An antibody Fv against a bleomycin resistance protein

A phenylalanine sits beside a proline in a loop of the bleomycin resistance protein from Phyllobacteriaceae. With a second phenylalanine in the same loop, it offers an antibody a greasy patch bordered by polar and charged groups. All structures and binding effects described here are computed, not measured in a laboratory.

The target sequence is MDTTTIENCTPFVRVASMKLAIPFYSSIGFKEDWRRQFDSAFPIFLSVSRDGVRLFLSEHAGDGVLGTRLFLNVSDVDHFHAECVSNGVSVDEAPQDMAFGVRQMSLRDVDGNVLVFATPLPRRLF

The starting Fv is VH: EVQLVESGGGLVQPGGSLRLSCATSGFTFIDYSLSWVRQPPGKALEWLGFINHENRDYTTEYSASVKGRFSISRDNSQSILYLQMNTLRAEDSATYYCARTEYDIVGLAYWGQGTSVTVSS VL: DIVMTQSPSSLAVSAGEKVTMSCKSSQSLRYFFSTKNLLAWYQQKPGQSPKLLIYWASKRASGVPDRFTGSGSGTDFTLTINGVQAEDLAVYYCKQLYKSSTFGGGTKLELK

Folding the sequences together gives this model.
């Protein structure tokens, strides 16, 4: 009765225009799962996913602020970077090793949301 | 200041046509969806439809009561909203309002003064 | 096709009294990741255009006096006027923005 588990996390990512946001997230392999909109003028709410990672994209100001930051672990950030380049995606920061033990890159969407993609560096042994 | 001013109302025969205008000022017109609402004398308000903003490619939606007979359009260079009414009936007699849709608050915060349409033989 | 039902159709009260009127929708107006409800209240004084009074079921629009209070959720909504004044003579409409935007039939407030 008194125990339960948190199963996963789906971040809300605020976007100003779904028309402009969808090409960006599609270009990095996120696919639309479903959408919700009351009338056609109402702010659009969209679920997108890739590789089991889900994001909620929302035009509704009450669902968050523009310009949030997400940290995503990827199995091979250099391969992901090559994928981005081949799809014509503008890279914010190219992959580099960080002092805190990851190799990371970043992308920036049209609304200034930052997606950081990182792969853990091997533990250093002497 | 936000302003909406309707015009073009008048007397029209059953089966006739009429075009209403809504002149707007005080806001960036292409950023907003705009609605038409009517009110027959002594009766309730009735939403008729709207035309979307630029981000939705100016698409339209209509109530079932007017779909196929009425059309909504906009002149973005002049900031004017239109309602084309065809095949008019006696029950279309009403005061017609234009209003700006406020999707941040999900309401119609700005209304024109209305223009009167009478469909009578 | 959301039907909005308002009651009563009219009522008469004395100045200073508390007034409550009802708006019911045929389906829930709740925004599915929020406590917000897609319902607005409008006031229309004689010979005037409608004026937005309440949005999100409970938030007063700019310039609306504190005596106006919106409440309720889901399918049942209430507009309350605490201490009716002469200038409150109007018809009050609720409106949903969930699908194909519809108004209720209105409640006419009269002062006796």
């Amino acid at each position: 009765m008194d125990t339960t588990t948190i199963e996963n996390c789906t971040p809300f990512v605020r976007v100003a225009s779904m028309k402009l946001a969808i090409p960006f997230y599609s270009s990095i392999g996120f696919k639309e799962d479903w959408r919700r909109q009351f009338d056609s003028a109402f702010p659009i709410f969209l679920s997108v996913s890739r590789d089991g990672v889900r994001l909620f994209l929302s035009e509704h100001a009450g669902d968050g602020v523009l310009g949030t930051r997400l940290f995503l672990n990827v199995s091979d950030v250099d391969h992901f970077h090559a994928e981005c380049v081949s799809n014509g995606v503008s890279v914010d920061e190219a992959p580099q090793d960080m002092a805190f033990g990851v190799r990371q890159m970043s992308l920036r969407d049209v609304d200034g949301n930052v997606l950081v993609f990182a792969t853990p560096l091997p533990r250093r042994l002497f | 200041e936000v302003q909406l001013v309707e015009s073009g109302g008048g007397l029209v025969q059953p089966g006739g046509s009429l075009r209403l205008s809504c002149a707007t000022s005080g806001f960036t017109f292409i950023d907003y969806s705009l609605s038409w609402v009517r009110q027959p004398p002594g009766k309730a308000l009735e939403w008729l439809g709207f035309i979307n903003h630029e981000n939705r490619d100016y698409t339209t939606e209509y109530s079932a009561s007017v779909k196929g007979r009425f059309s909504i359009s906009r002149d973005n260079s002049q900031s004017i909203l239109y309602l084309q009414m065809n095949t008019l009936r006696a029950e279309d007699s009403a005061t017609y309002y234009c209003a700006r849709t406020e999707y941040d608050i999900v309401g119609l915060a700005y209304w024109g003064q209305g223009t009167s349409v009478t469909v009578s033989s | 096709d959301i039907v909005m039902t308002q009651s009563p159709s009219s009522l008469a009260v004395s100045a200073g009294e508390k007034v409550t009127m009802s708006c019911k929708s045929s389906q829930s107006l709740r925004y599915f990741f929020s406590t917000k409800n897609l319902l607005a209240w409008y006031q229309q004084k004689p010979g005037q255009s409608p004026k937005l009074l309440i949005y999100w079921a409970s938030k007063r629009a700019s310039g609306v006096p504190d005596r106006f209070t919106g409440s309720g959720s889901g399918t049942d909504f209430t507009l309350t006027i605490n201490g009716v004044q002469a200038e409150d003579l109007a018809v009050y409409y609720c409106k949903q923005l969930y699908k194909s935007s519809t108004f209720g039939g209105g409640t006419k407030l009269e002062l006796k």

Binder residues carry H: for the heavy chain or L: for the light, and target residues have no prefix. Numbering is sequential along each chain. Each step is compared with the reference, the best design up to that point.

Is H:valine 106 to methionine likely to strengthen binding? Yes, likely. In CDR-H3, the valine packs against Phe42, while methionine reaches both Phe42 and Pro43. A longer, flexible side chain plausibly covers this nonpolar patch better, although contacts are also gained and lost elsewhere. The variant becomes the reference.

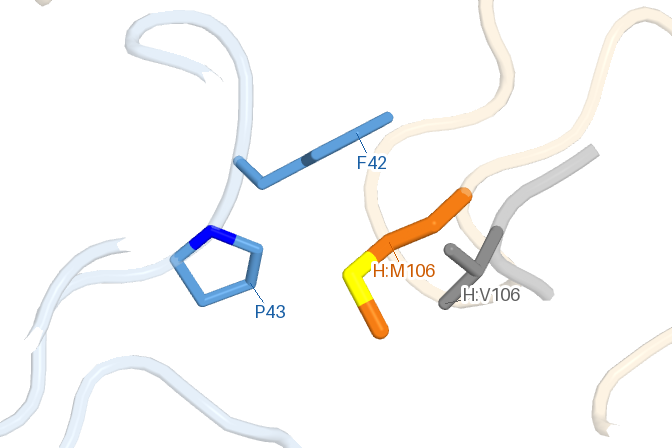
H:valine 106 to methionine beside Phe42 and Pro43, with the old side chain gray, the new one orange and target residues blue. Here and below, any dashes link polar atoms that lie close in one sampled model; the discussion ignores those that don't recur across predictions.

Is the variant with H:asparagine 55 to lysine and H:arginine 56 to leucine a stronger binder than the reference? No, it is predicted to be far weaker. In CDR-H2, H:Asn55 hydrogen-bonds to Ser17 and Glu59. H:Arg56 bonds to the backbone of Ser40 and Phe42, lies against Ile44 and forms a salt bridge with Glu59. Neither replacement can be placed reliably. Leucine cannot make arginine's polar bonds, but the lysine may share the blame.

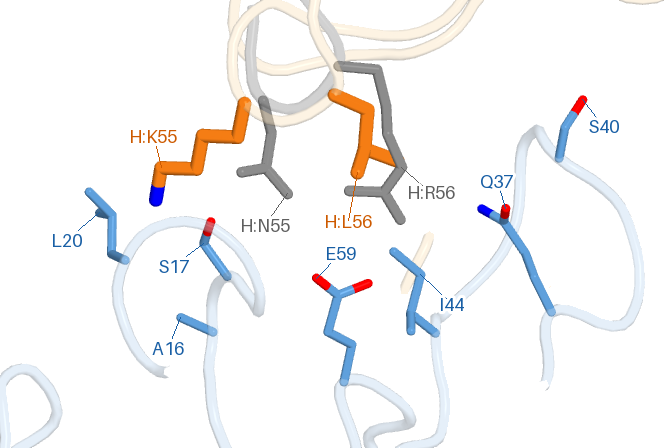
H:asparagine 55 to lysine and H:arginine 56 to leucine, with Ser17, Ser40, Ile44 and Glu59.

How does H:asparagine 55 to aspartate affect the predicted favourability of binding? It goes up. Aspartate keeps the hydrogen bond to Ser17, but loses the one to Glu59 and brings a like charge near it. These contacts do not explain the gain, though attraction to nearby Lys19 might contribute. H:Asp55 is carried forward.

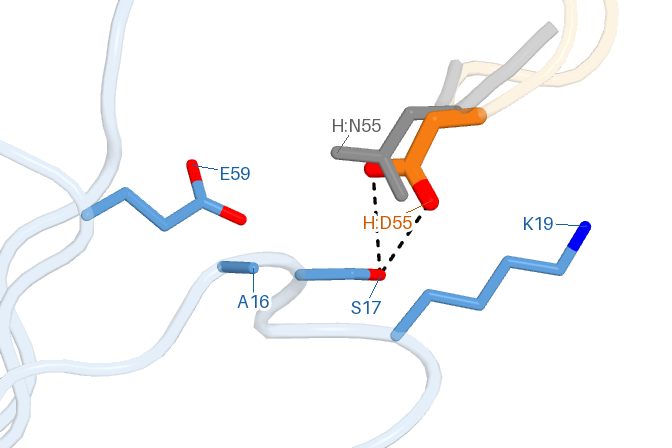
H:asparagine 55 to aspartate, with Ser17, Lys19 and Glu59.

Is there any binding penalty from L:tyrosine 31 to methionine together with L:leucine 97 to serine? None; the prediction is a bonus. In CDR-L1, the tyrosine touches Phe38 and His60 and hydrogen-bonds to Asp63, whereas methionine retains only Phe38. In CDR-L3, the leucine merely grazes Phe38 and Phe42, while serine settles against Phe42. Less bulk may let the target loop sit more snugly, but neither substitution can be credited alone. Both join the reference.

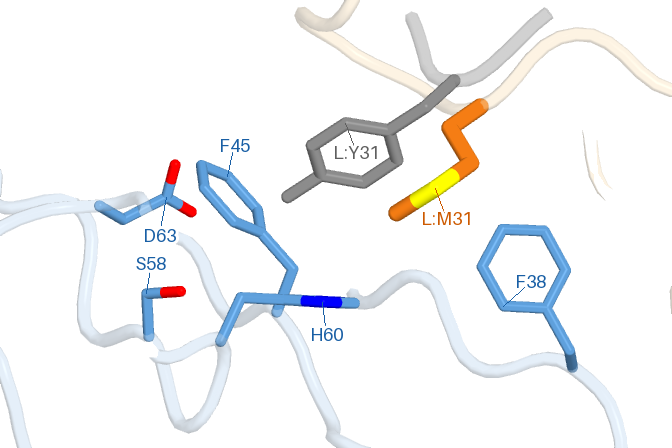
L:tyrosine 31 to methionine, with Phe38, His60 and Asp63.

Are L:phenylalanine 33 to histidine and L:leucine 38 to valine likely to strengthen binding? No, the pair is probably neutral. Both lie in CDR-L1. The phenylalanine rests on the strand residues Phe45 and Phe56; histidine keeps Phe45 and trades Phe56 for contact with His60 and a hydrogen bond to Asp63. Valine, like leucine, touches Phe38. The reference stands.

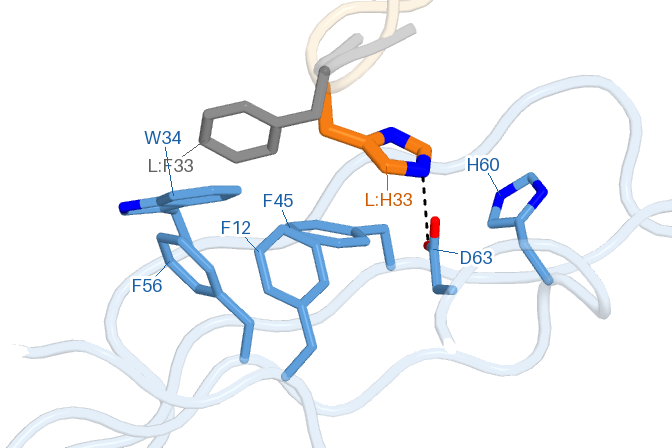
L:phenylalanine 33 to histidine, with Phe45, Phe56, His60 and Asp63.

Does L:phenylalanine 33 to histidine alone make a stronger binder? No, the modelled binding is equivalent. Histidine again exchanges Phe56 for His60 and Asp63. With aromatic and polar partners both in reach, the new hydrogen bond seems to offset the lost packing. L:Phe33 stays.

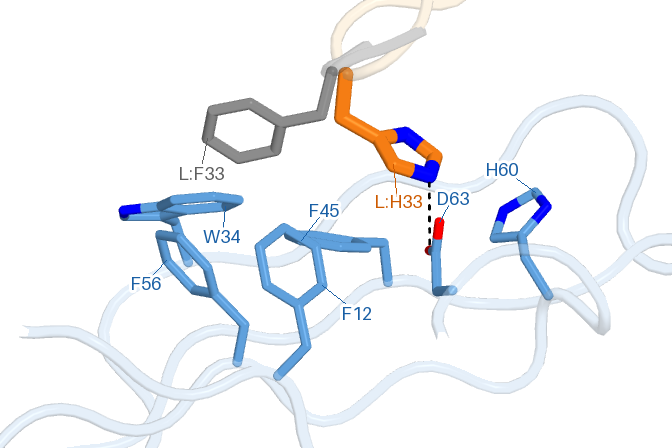
L:phenylalanine 33 to histidine amid Trp34, Phe45, Phe56, His60 and Asp63.

What does L:leucine 38 to valine alone do to the computed favourability of binding? It is essentially unaffected. The shorter side chain still meets Phe38, which suggests that either aliphatic residue serves. Elsewhere, L:Ser101 gains hydrogen bonds to Asp39 and H:Met106 loses Pro43. The leucine is retained.

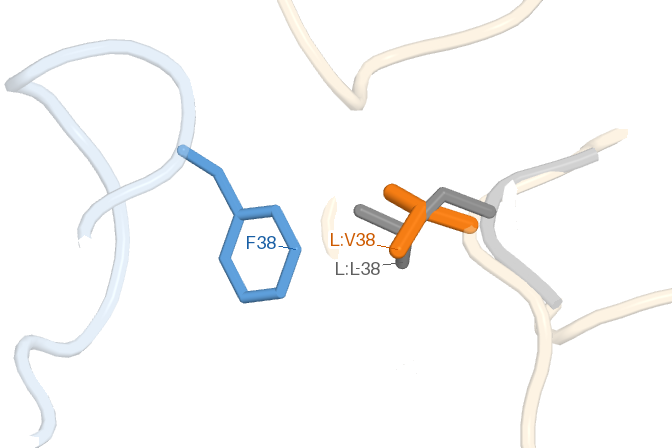
L:leucine 38 to valine next to Phe38.

Does H:tyrosine 103 to valine carry a binding penalty? Yes, a large one is predicted. This CDR-H3 tyrosine lies against Phe42 and Pro43 and hydrogen-bonds to Glu59, while valine keeps only Pro43. The position appears to need both a broad ring for the nonpolar patch and a hydroxyl for the acid beside it. The tyrosine stays.

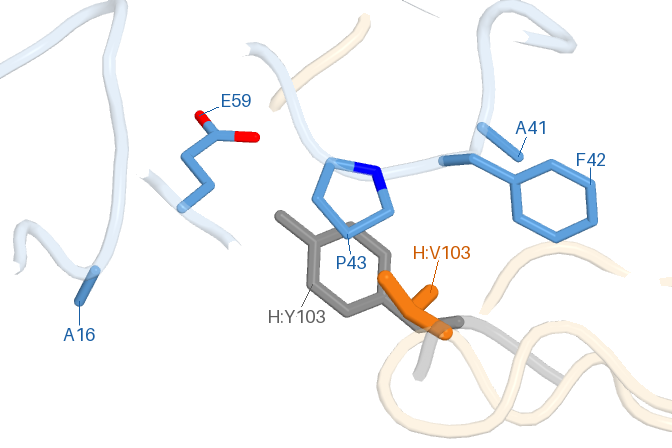
H:tyrosine 103 to valine, with Phe42, Pro43 and Glu59.

Is H:threonine 101 to isoleucine likely to strengthen binding? No, it is probably neutral. This CDR-H3 threonine touches Phe42, and isoleucine adds Ala41. However, H:His53 loses its own contact with Ala41, so the packing may simply be redistributed. The reference is unchanged.

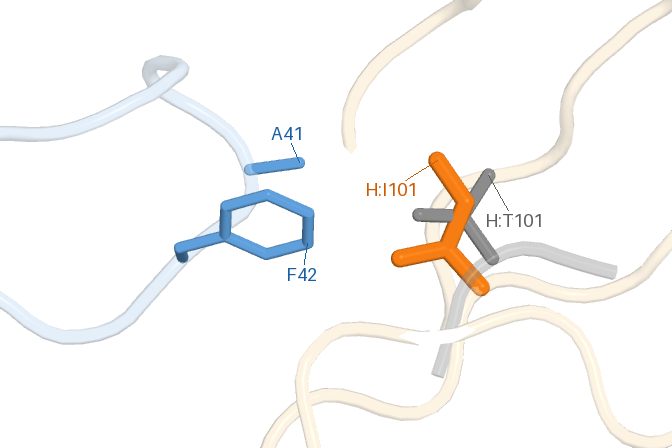
H:threonine 101 to isoleucine beside Ala41 and Phe42.

Is the variant with L:phenylalanine 33 to histidine and L:tyrosine 98 to lysine a stronger binder? No, it is expected to be much weaker. Histidine makes the same exchange that is neutral alone, which points to the lysine in CDR-L3. Lysine still touches Phe38, but a flexible, charged chain is probably a poor stand-in for a ring there. Packing around Phe42 also shifts, with H:Thr101 and H:Tyr103 losing contact. Neither substitution is kept.

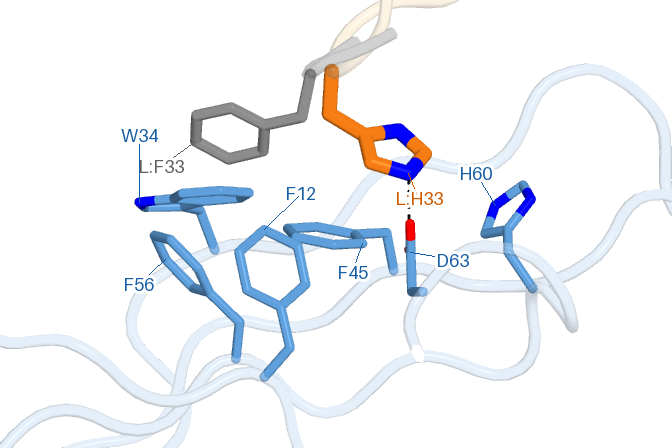
L:phenylalanine 33 to histidine near Phe45, Phe56, His60 and Asp63.

How does L:arginine 30 to leucine affect the predicted favourability of binding? It stays about the same. Neither side chain at this CDR-L1 position makes lasting contact with the target, so removing the charge presumably matters little. The arginine remains.

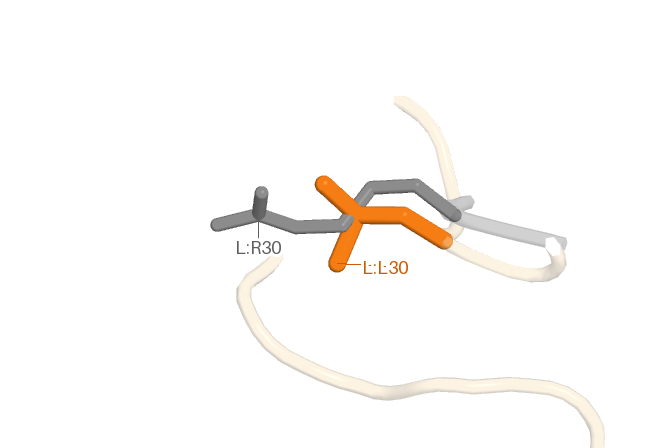
L:arginine 30 to leucine, with no target residue near enough to show.

Is there any binding penalty from H:leucine 34 to isoleucine with L:phenylalanine 33 to histidine? None is predicted, and no bonus either. Neither leucine nor isoleucine at this CDR-H1 position engages the target consistently, and histidine repeats its trade of Phe56 for His60 and Asp63. The reference holds.

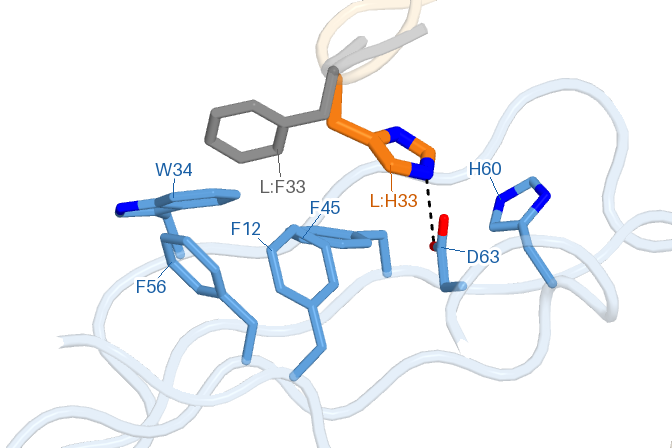
L:phenylalanine 33 to histidine, shown with Phe45, Phe56, His60 and Asp63.

Is H:arginine 56 to tyrosine likely to strengthen binding? No, it probably weakens it greatly. Arginine ties together the Ser40 and Phe42 backbone, Ile44 and Glu59, whereas the model finds no dependable position for tyrosine. Here the arginine is replaced alone, suggesting that bulk and a hydroxyl cannot replace its positive charge and several hydrogen-bond donors. H:Arg56 stays.

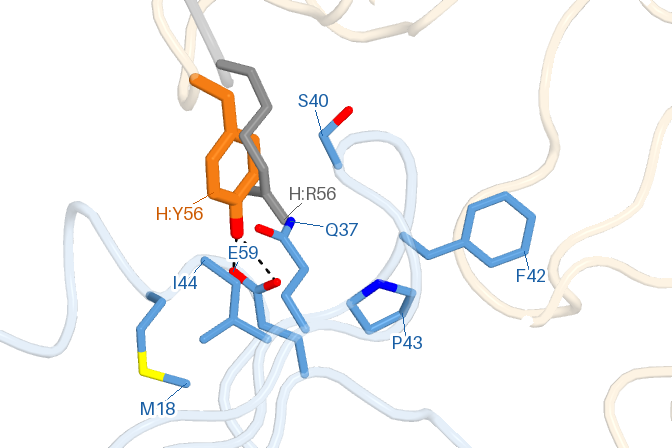
H:arginine 56 to tyrosine, with Ser40, Phe42, Ile44 and Glu59.

Do H:tyrosine 103 to glutamine and H:aspartate 104 to methionine make a stronger binder? No, the computed binding is far weaker. Glutamine only brushes Ala41, Phe42 and Pro43, and the bond to Glu59 disappears. Methionine reaches Pro43, where aspartate had just skimmed Ala61. Given the result with valine, losing the tyrosine is the likelier cause, though methionine is not tested alone. Both are discarded.

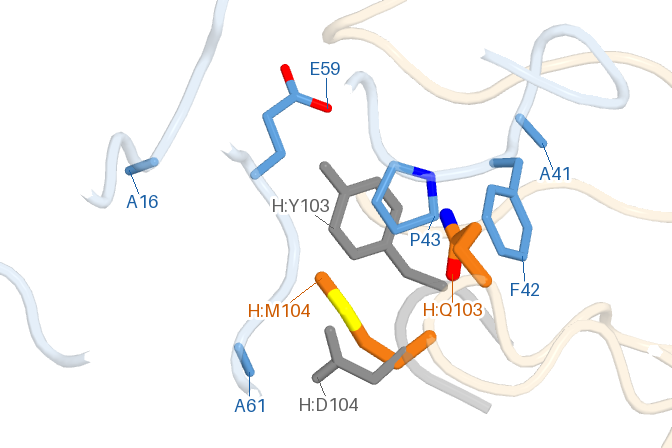
H:tyrosine 103 to glutamine and H:aspartate 104 to methionine, with Phe42, Pro43, Glu59 and Ala61.

The best design overall carries H:Asp55, H:Met106, L:Met31 and L:Ser97. Its interface is modelled with confidence, and it is predicted to bind far better than the start.

Its sequence is VH: EVQLVESGGGLVQPGGSLRLSCATSGFTFIDYSLSWVRQPPGKALEWLGFINHEDRDYTTEYSASVKGRFSISRDNSQSILYLQMNTLRAEDSATYYCARTEYDIMGLAYWGQGTSVTVSS VL: DIVMTQSPSSLAVSAGEKVTMSCKSSQSLRMFFSTKNLLAWYQQKPGQSPKLLIYWASKRASGVPDRFTGSGSGTDFTLTINGVQAEDLAVYYCKQSYKSSTFGGGTKLELK

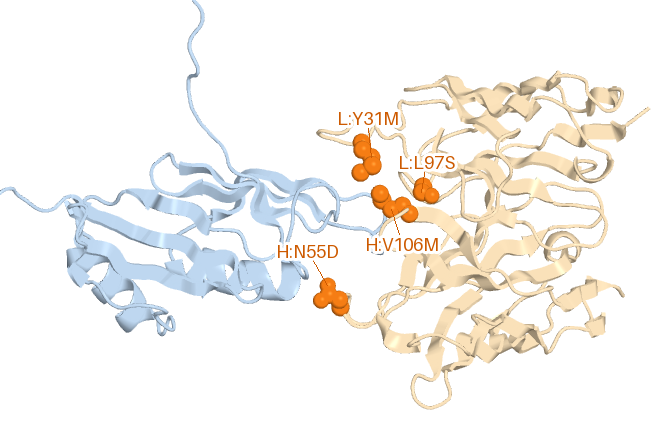
The final complex, with the target pale blue, the binder pale orange and side chains that differ from the start as orange spheres.

The predictions favor a binder that encloses the loop from Phe38 to Pro43 and pairs with neighbouring Glu59. That means arginine at H:56 for the loop backbone and the acid, tyrosine at H:103 for Phe42, Pro43 and Glu59, and probably tyrosine at L:98 against Phe38. They also favor methionine at H:106 over the nonpolar patch, aspartate at H:55 beside Ser17, and L:Met31 with L:Ser97 as a pair. L:33 accepts either ring tried against Phe45, and H:101, L:30, L:38 and H:34 tolerate the alternatives tested without gain. What they disfavor is stripping the charge from H:56 or the ring from H:103 and, most likely, placing lysine at L:98.